Engineer: The target is a Streptomyces branched-chain amino acid aminotransferase: MNEPAKLMWWQGSVVPAGETALTLANHSLHYGLCVFEGLSAFPSGREGHHVFRLEEHMTRFAESCRLVGLSLAQSPAELAAACHETLTANGLRRAYLRPVAFLGDGVLGLAAPGSEAQVAVLAFDVSSFDAVIRAQQPRLTLSPVARLSPHAFPTKAKVSAGYLGSRIAWMDAQRRGYDDALLLDDTGFVAECTVQNVFGVRGRTLLVPDSPAALDGITVASVIEIAGGLGYGVDRGPLTAAALSACDAVCVASTAGGVRPVRCLDDTVFDTGNAVVAEIVRAYGRAELGLLPGRERWAARP

The starting design is a 67-residue minibinder: MTREEKINEPVDGFAEKYGLSEEEQEIARRAFRYFWDSDRSVQFTNWFVFSNKRQLKKLLKEVKPEL

Here is the predicted structure of the unmutated complex.
Amino acid sequence: MNEPAKLMWWQGSVVPAGETALTLANHSLHYGLCVFEGLSAFPSGREGHHVFRLEEHMTRFAESCRLVGLSLAQSPAELAAACHETLTANGLRRAYLRPVAFLGDGVLGLAAPGSEAQVAVLAFDVSSFDAVIRAQQPRLTLSPVARLSPHAFPTKAKVSAGYLGSRIAWMDAQRRGYDDALLLDDTGFVAECTVQNVFGVRGRTLLVPDSPAALDGITVASVIEIAGGLGYGVDRGPLTAAALSACDAVCVASTAGGVRPVRCLDDTVFDTGNAVVAEIVRAYGRAELGLLPGRERWAARP
Amino acid sequence: MTREEKINEPVDGFAEKYGLSEEEQEIARRAFRYFWDSDRSVQFTNWFVFSNKRQLKKLLKEVKPEL
């Protein structure tokens, strides 16, 4: 459902989602300077909600702003409260949250609007399609489009300007009959897919790319901690596409999609019924619901 | 959830949200069933669930009746 909920949090208040004074002279529209996040909310108790790893997402939101030179008037704690307020105001429990931070009008000159961000939190009701998305087993293809170099771009910032190359790679993968593209960094190692992290499973060990070009994904970070708690090995290091293809199984990891087994990478078909993958997917799903022992605090309640 | 429940959940939700006719709903269910086990399953599902109202109604008009 690609229409936001009726109400948004905007600059300290809950207002109608369409009620902004933005113009086509917006600096962030022209220069791609919109920091954003994505968070999943779940039902909690009879009438409440929780937001999975809310603190970590707000910390990354603030760090993304710092990396791109935006200043926030709000603390991470205030932004976390804004997320809860947005859900409550809309009566949403199973939802996707989209915080955004961006500059106002001023398109002639890079300094024209200053550095103080305007902040909104949007919400999306995903209750009618979350299950069908999470049941997917994507087919990946190696992209000729490289991930942006960390020497030229702050690749650890989740910012709209960083998604142009990813969209080109994604459209090429779709045209070739695949569901997502596997991106290499500028040194030829696996970074991530266009909108999600990737990892392999070999025996009882997760092979997790550590490319400096990849976003520090909270979903894959959660998987690493869960896998360690389950007694699986985790090997974080440089990973070639060939080494990923040689794994017993491959997974993608994102907030919206959770942890999903990969059907294939190019011509290499994986066992999507792999037992290690199945245990990790189940444990991650329980963690999101606040039901994984020792990880209950990842389920942030208002 | 069963396969049919996974298909019906988004169709019912979008029918309520976007005001889909019974004909539009039946077209959507047939398309989900047709693509479910195909190489196009993920692409079709994403086009459906990430469409706005105008895009979804256009998509449903373009689905072949024989599906």

How does it sit?

Analyst: All structures and binding outcomes here are computed, not measured. The binder's first helix lays Lys6, Pro10 and Phe14 along the target's Ser128 to Ala135 stretch, while Phe14, Lys17 and Tyr18 meet the target's N-terminus. Binder Trp36 and Thr45 cover target Val132, and binder Val49 and Phe50 rest against target Phe129 and Ile133. Binder Asp39, Gln43 and Asn46 hydrogen-bond to target Arg139, Gln174 and Gln136, respectively.

Engineer: The first trial is Lys6→Met, where the lysine leans on target Ala135. Characterise its effect on binding.

Analyst: Predicted binding improves greatly, and this becomes the working design. Met6 settles against target Ala131, while binder Tyr18 eases off target Met1. An uncharged, flexible side chain probably suits this nonpolar face of the target helix better than lysine does.

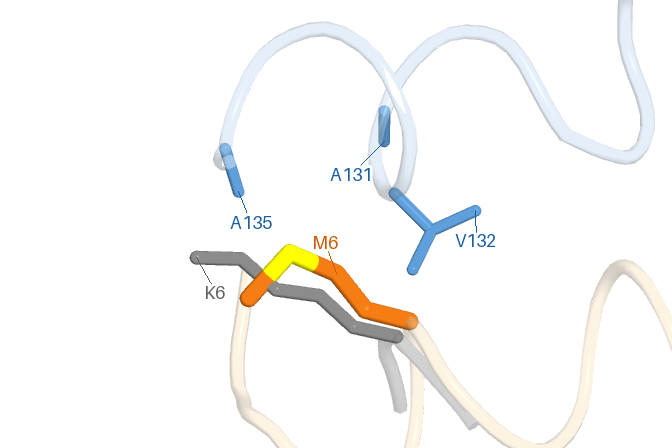
Lys6→Met beside target Ala131, Val132 and Ala135, with the old side chain gray, the new one orange and target residues blue. Here and below, any dashes link polar atoms that lie close in one sampled model; the text follows the consensus of the predictions, so the two can differ.

Engineer: Binder Lys17 lies against target Met1. What does Lys17→His do to affinity?

Analyst: It lowers predicted affinity. The histidine leaves target Met1 and hydrogen-bonds to target Asp125, and binder Met6 and Pro10 gain contact with target Val132. Lysine's long reach to the N-terminus may be worth more than those additions.

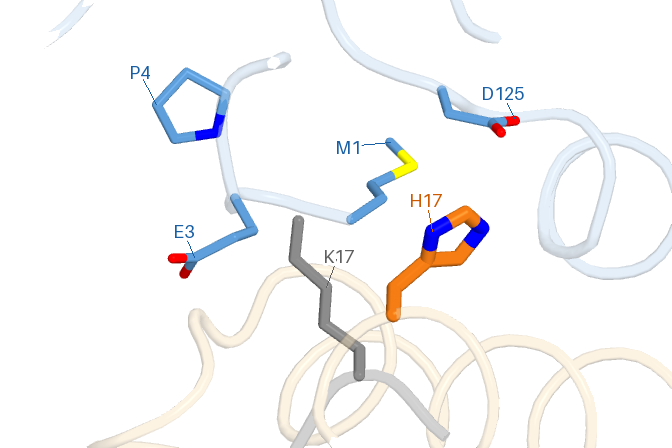
Lys17→His with target Met1, Glu3 and Asp125.

Engineer: In the third helix, Trp47 has no steady partner, while Val49 touches target Phe129 and Ile133 and pairs backbones with target Met1. Is Trp47→Lys with Val49→Glu tolerated?

Analyst: No, computed affinity falls. Glu49 keeps the backbone bond and target Phe129, but both it and binder Phe50 lose target Ile133, and binder Asn46 loses its bond to target Gln136. A charge in a hydrophobic patch is a plausible cause, though the two mutations aren't separated.

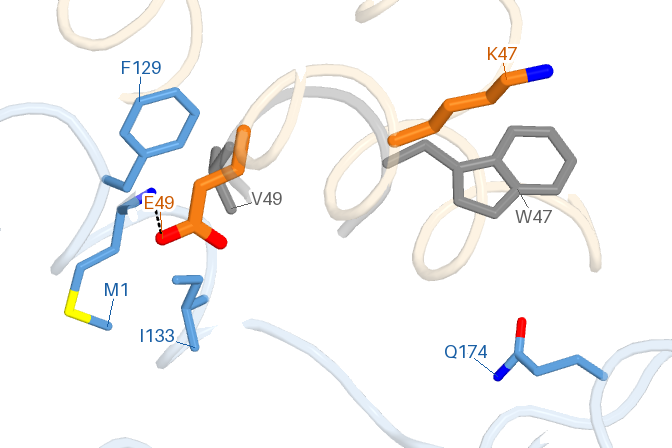
Val49→Glu and Trp47→Lys with target Met1, Phe129, Ile133 and Gln174.

Engineer: Asp37, in a binder loop, makes no lasting target contact. Would Asp37→Trp hurt the grip?

Analyst: Yes, it is expected to weaken binding. The tryptophan finds no partner either, and binder Met6 adds target Ala135. The contacts don't explain this loss.

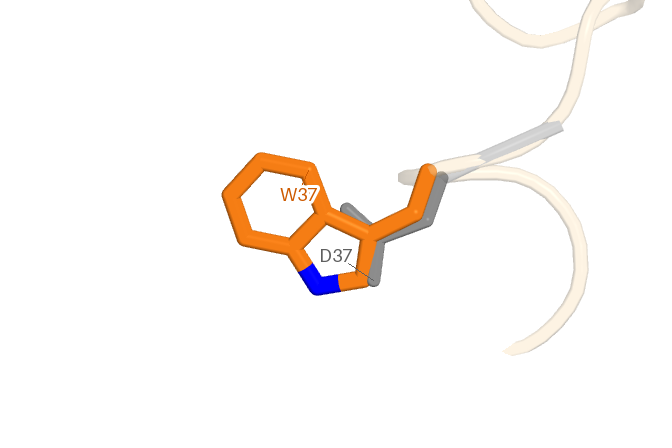
Asp37→Trp, with no target residue near enough to draw.

Engineer: Binder Met6 rests on target Ala131. Characterise the effect of Met6→Ala.

Analyst: Modelled binding suffers. Alanine gives up that contact and only grazes target Val132. It seems too short to fill the space, so being nonpolar isn't sufficient here.

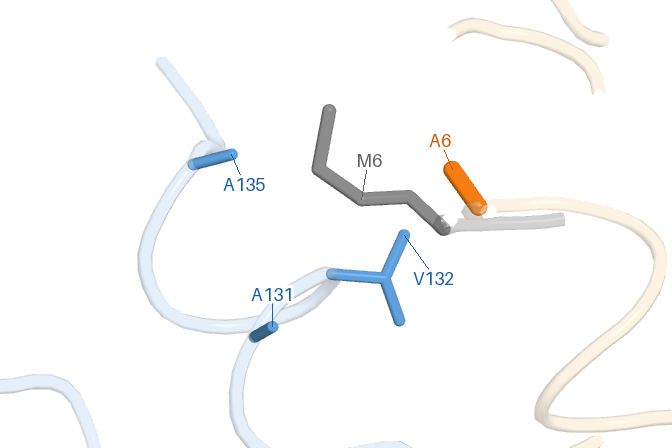
Met6→Ala beside target Ala131, Val132 and Ala135.

Engineer: What does Met6→Phe, at that same contact with target Ala131, do to affinity?

Analyst: It lowers it sharply in the prediction. The ring sits on target Val132 instead, and binder Trp36 loses its hold on that valine. A rigid aromatic group may compete with Trp36 where methionine fits alongside it.

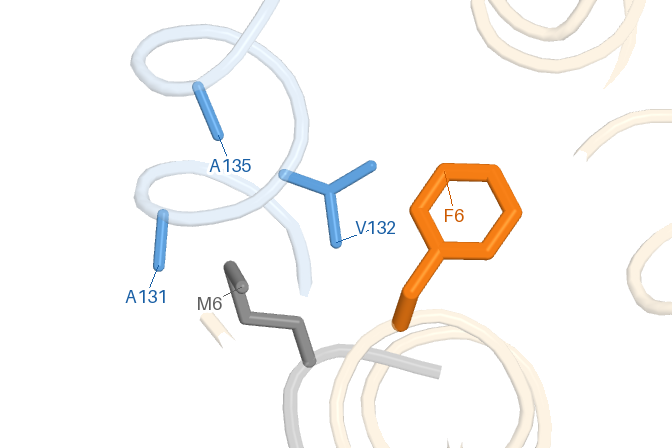
Met6→Phe beside target Ala131, Val132 and Ala135.

Engineer: Is Met6→Ala with Trp47→Arg tolerated? The methionine touches target Ala131, and the tryptophan nothing consistently.

Analyst: No, much of the predicted affinity is lost, and the binder can't be placed reliably. Alanine alone costs less, which suggests the arginine adds to the harm in this combination, but there are no dependable contacts to say how.

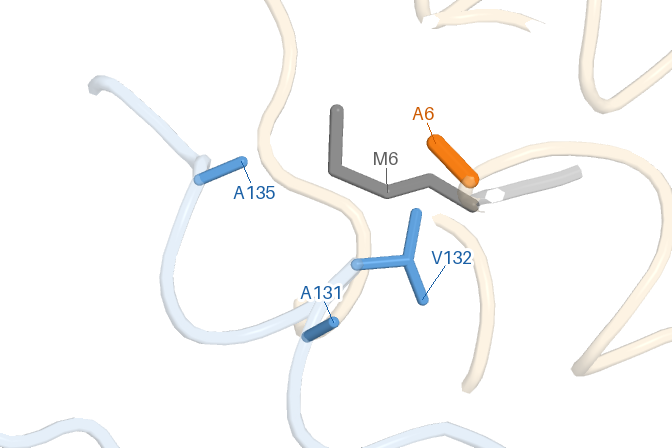
Met6→Ala, with the variant laid onto the working design's pose, near target Ala131, Val132 and Ala135.

Engineer: Binder Tyr18 only brushes target Met1, Asn2 and Glu3. Would Tyr18→Arg hurt the grip?

Analyst: No, binding is predicted to hold about steady, and the working design keeps tyrosine. Arg18 forms a salt bridge with target Glu3, but binder Gln43 loses its bond to target Gln174, and binder Val49 slips off target Ile133. Gain and losses may cancel.

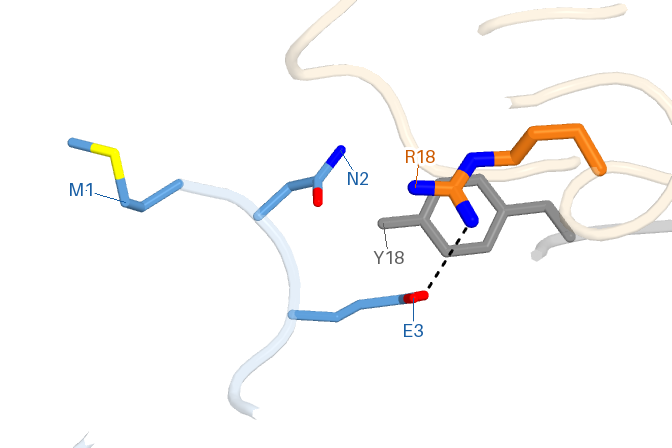
Tyr18→Arg with target Met1, Asn2 and Glu3.

Engineer: Binder Phe50 presses against target Ile133. Characterise the effect of Phe50→Leu.

Analyst: Predicted binding suffers. Leucine leaves that isoleucine for target Met1, with a backbone hydrogen bond to target Asn2. The larger ring probably covers the hydrophobic patch in a way these contacts can't replace.

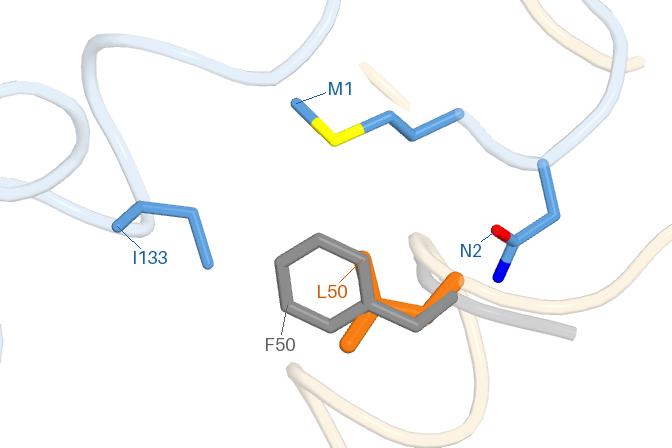
Phe50→Leu with target Met1, Asn2 and Ile133.

Engineer: In the working design, loop residue Asp39 forms a salt bridge with target Arg139. What does Asp39→Ala do to affinity?

Analyst: It lowers computed affinity. Alanine hardly reaches the arginine, and new bonds from binder Gln43 to the target backbone at Gln174 and Tyr178 don't compensate. The charge pair appears to matter.

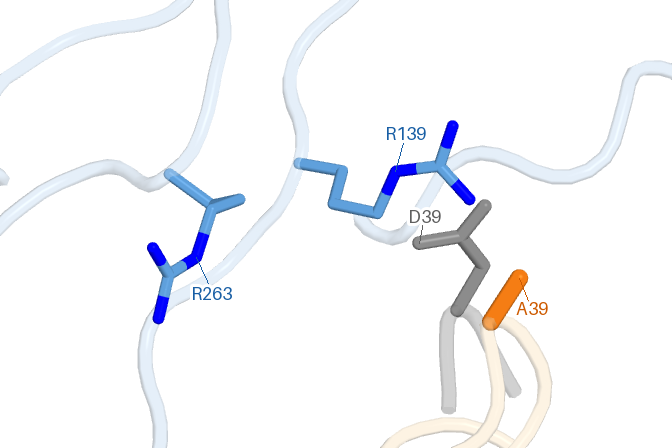
Asp39→Ala with target Arg139 and Arg263.

Engineer: Binder Ser51, just past the third helix, skims target Asn2. Is Ser51→Thr tolerated?

Analyst: No, predicted affinity drops steeply. Threonine skims the same residue, while binder Val49 loses target Ile133. The branched side chain might disturb the end of the helix, but the contacts hardly account for so large a drop.

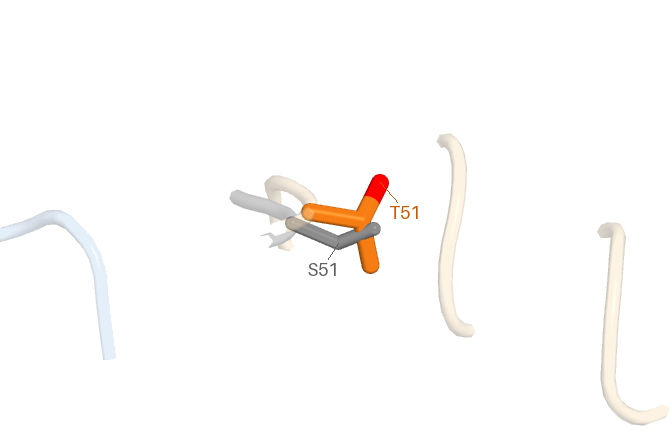
Ser51→Thr, with no target residue within drawing range.

Engineer: Binder Gly13 lightly meets target Met1 and Ser128, and binder Val49 holds target Met1, Phe129 and Ile133. Would Gly13→Leu with Val49→Ala hurt the grip?

Analyst: Yes, modelled binding weakens severely, and no trustworthy arrangement emerges. Leucine may crowd a close approach, or alanine may leave the hydrophobic patch uncovered. This trial can't distinguish them.

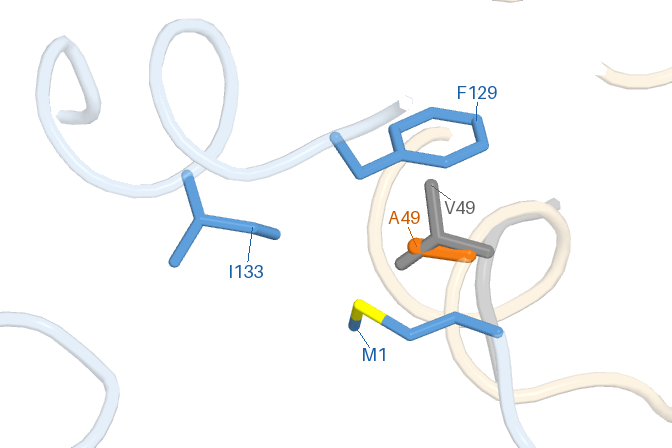
Val49→Ala with target Met1, Phe129 and Ile133.

Engineer: Binder Gln43 hydrogen-bonds to target Gln174. Characterise the effect of Gln43→Met.

Analyst: Binding is predicted to suffer. Methionine only grazes target Gln174 and Asp179. Meanwhile, target Val132 trades binder Trp36 and Thr45 for binder Met6 and Pro10, so removing the polar side chain may shift how the whole binder sits.

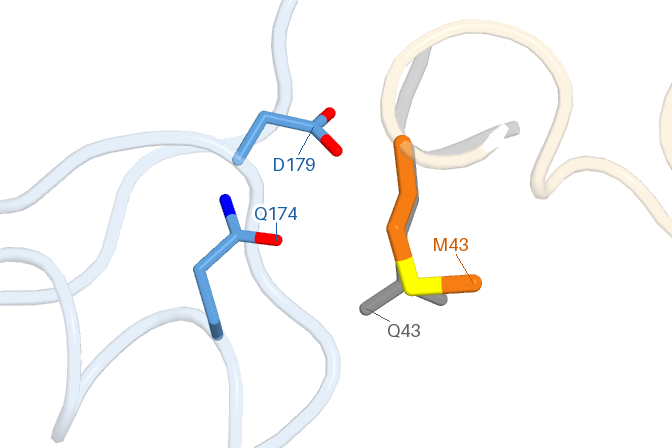
Gln43→Met with target Gln174 and Asp179.

Engineer: Glu9, in the first helix, lies against target Ser128, and binder Trp47 still has no stable contact. Is Glu9→Leu with Trp47→Arg tolerated?

Analyst: Yes, and predicted affinity even improves, so both mutations join Met6 in the working design. Leu9 keeps target Ser128, Arg47 finds no steady partner, and binder Pro10 gains target Val132. Leucine may extend the helix's nonpolar face, but neither mutation appears alone, so the credit stays with the pair.

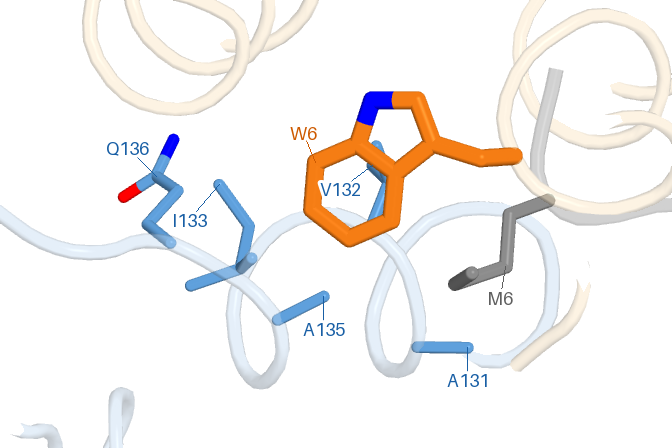
Met6→Trp, with a variant laid onto the earlier design's pose, near target Ala131, Val132 and Ala135.

Engineer: That skips a trial, one that comes just before Glu9→Leu: Met6→Trp with Lys17→Phe, replacing contacts with target Ala131 and Met1. What does that pair do to affinity?

Analyst: It lowers predicted affinity greatly against the working design of that point, which carries only Lys6→Met, so neither mutation is kept. The binder's placement becomes uncertain. Excess bulk at position 6 would fit the phenylalanine result there, though losing Lys17 may also contribute. The working design therefore moves on only with Glu9→Leu and Trp47→Arg.

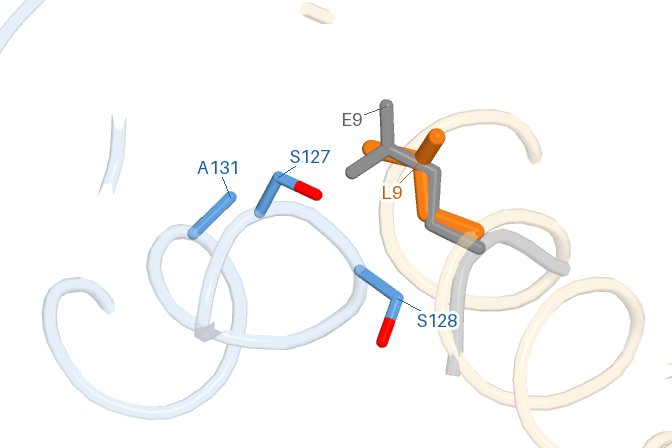
Glu9→Leu with target Ser127, Ser128 and Ala131.

Engineer: Binder Pro10 now touches target Ser128 and Val132. Would Pro10→Val hurt the grip?

Analyst: No, it is predicted to improve it, and valine enters the working design. Val10 keeps both contacts, adds target Phe129 and forms a backbone-to-backbone hydrogen bond with target Ser128. Proline lacks an amide hydrogen, so restoring one may help, along with the fuller packing. Binder Met6 also gains target Ala135, although binder Lys17 loses target Glu3 and binder Gln43 loses its bond to target Gln174.

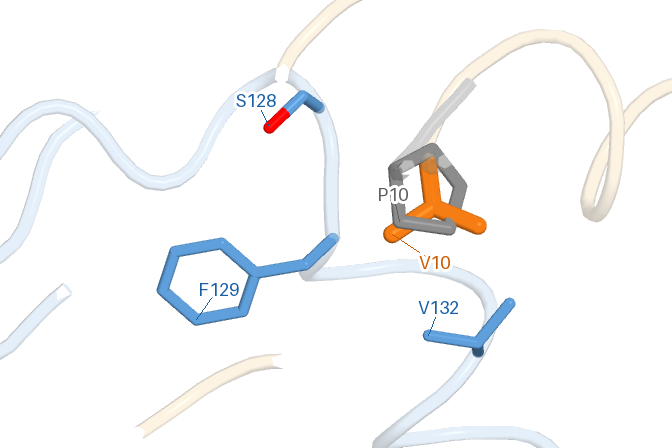
Pro10→Val with target Ser128, Phe129 and Val132.

Engineer: Binder Tyr18 just reaches target Met1, and binder Asn52, in a loop, has no regular partner. Characterise the effect of Tyr18→Trp with Asn52→Met.

Analyst: Computed binding suffers badly, and the pair is dropped. The binder has no dependable placement, so contacts can't explain the loss or assign it to either mutation.

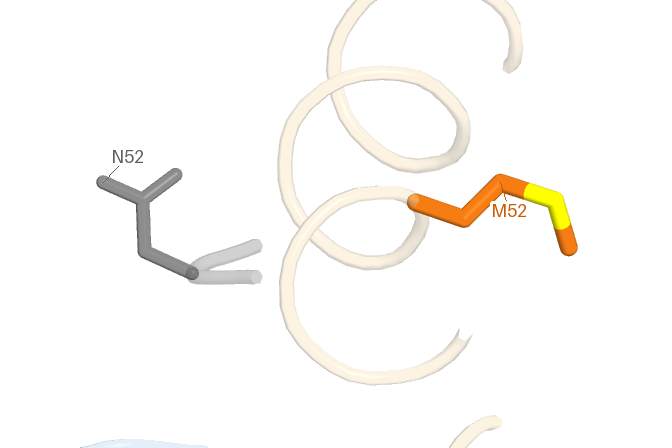
Asn52→Met, with the variant laid onto the working design's pose and no target residue near enough to draw.

Engineer: Which design comes out best overall?

Analyst: The one carrying Lys6→Met, Glu9→Leu, Pro10→Val and Trp47→Arg. Its interface is confidently modelled, and its predicted binding is far better than the start's. Its sequence is: MTREEMINLVVDGFAEKYGLSEEEQEIARRAFRYFWDSDRSVQFTNRFVFSNKRQLKKLLKEVKPEL

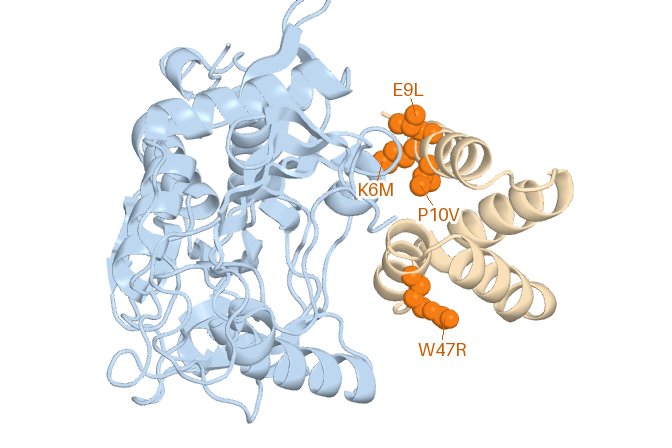
The final complex, with the target pale blue, the binder pale orange and side chains that differ from the start as orange spheres.

Engineer: What does this target want from a binder?

Analyst: The predictions favor well-fitted nonpolar cover over target Phe129, Ala131, Val132, Ile133 and Ala135. On the binder, that means flexible methionine at 6, valine at 10 with its backbone bond, valine at 49 and phenylalanine at 50. Binder Phe14, Trp36 and Thr45 complete the cover, though no trial varies them, and Leu9 and Arg47 are supported only as a pair.

Around that patch, they favor an acidic binder Asp39 facing target Arg139, binder Lys17 along target Met1, and retaining binder Gln43 and Ser51. Binder Asn46 keeps its hydrogen bond to target Gln136. They disfavor alanine or aromatic bulk at binder position 6, and variants with a charged or smaller residue at 49 fare poorly, though always alongside another mutation. Extra polar contacts at the rim bring no predicted gain in the trials where packing against target Ile133 is lost.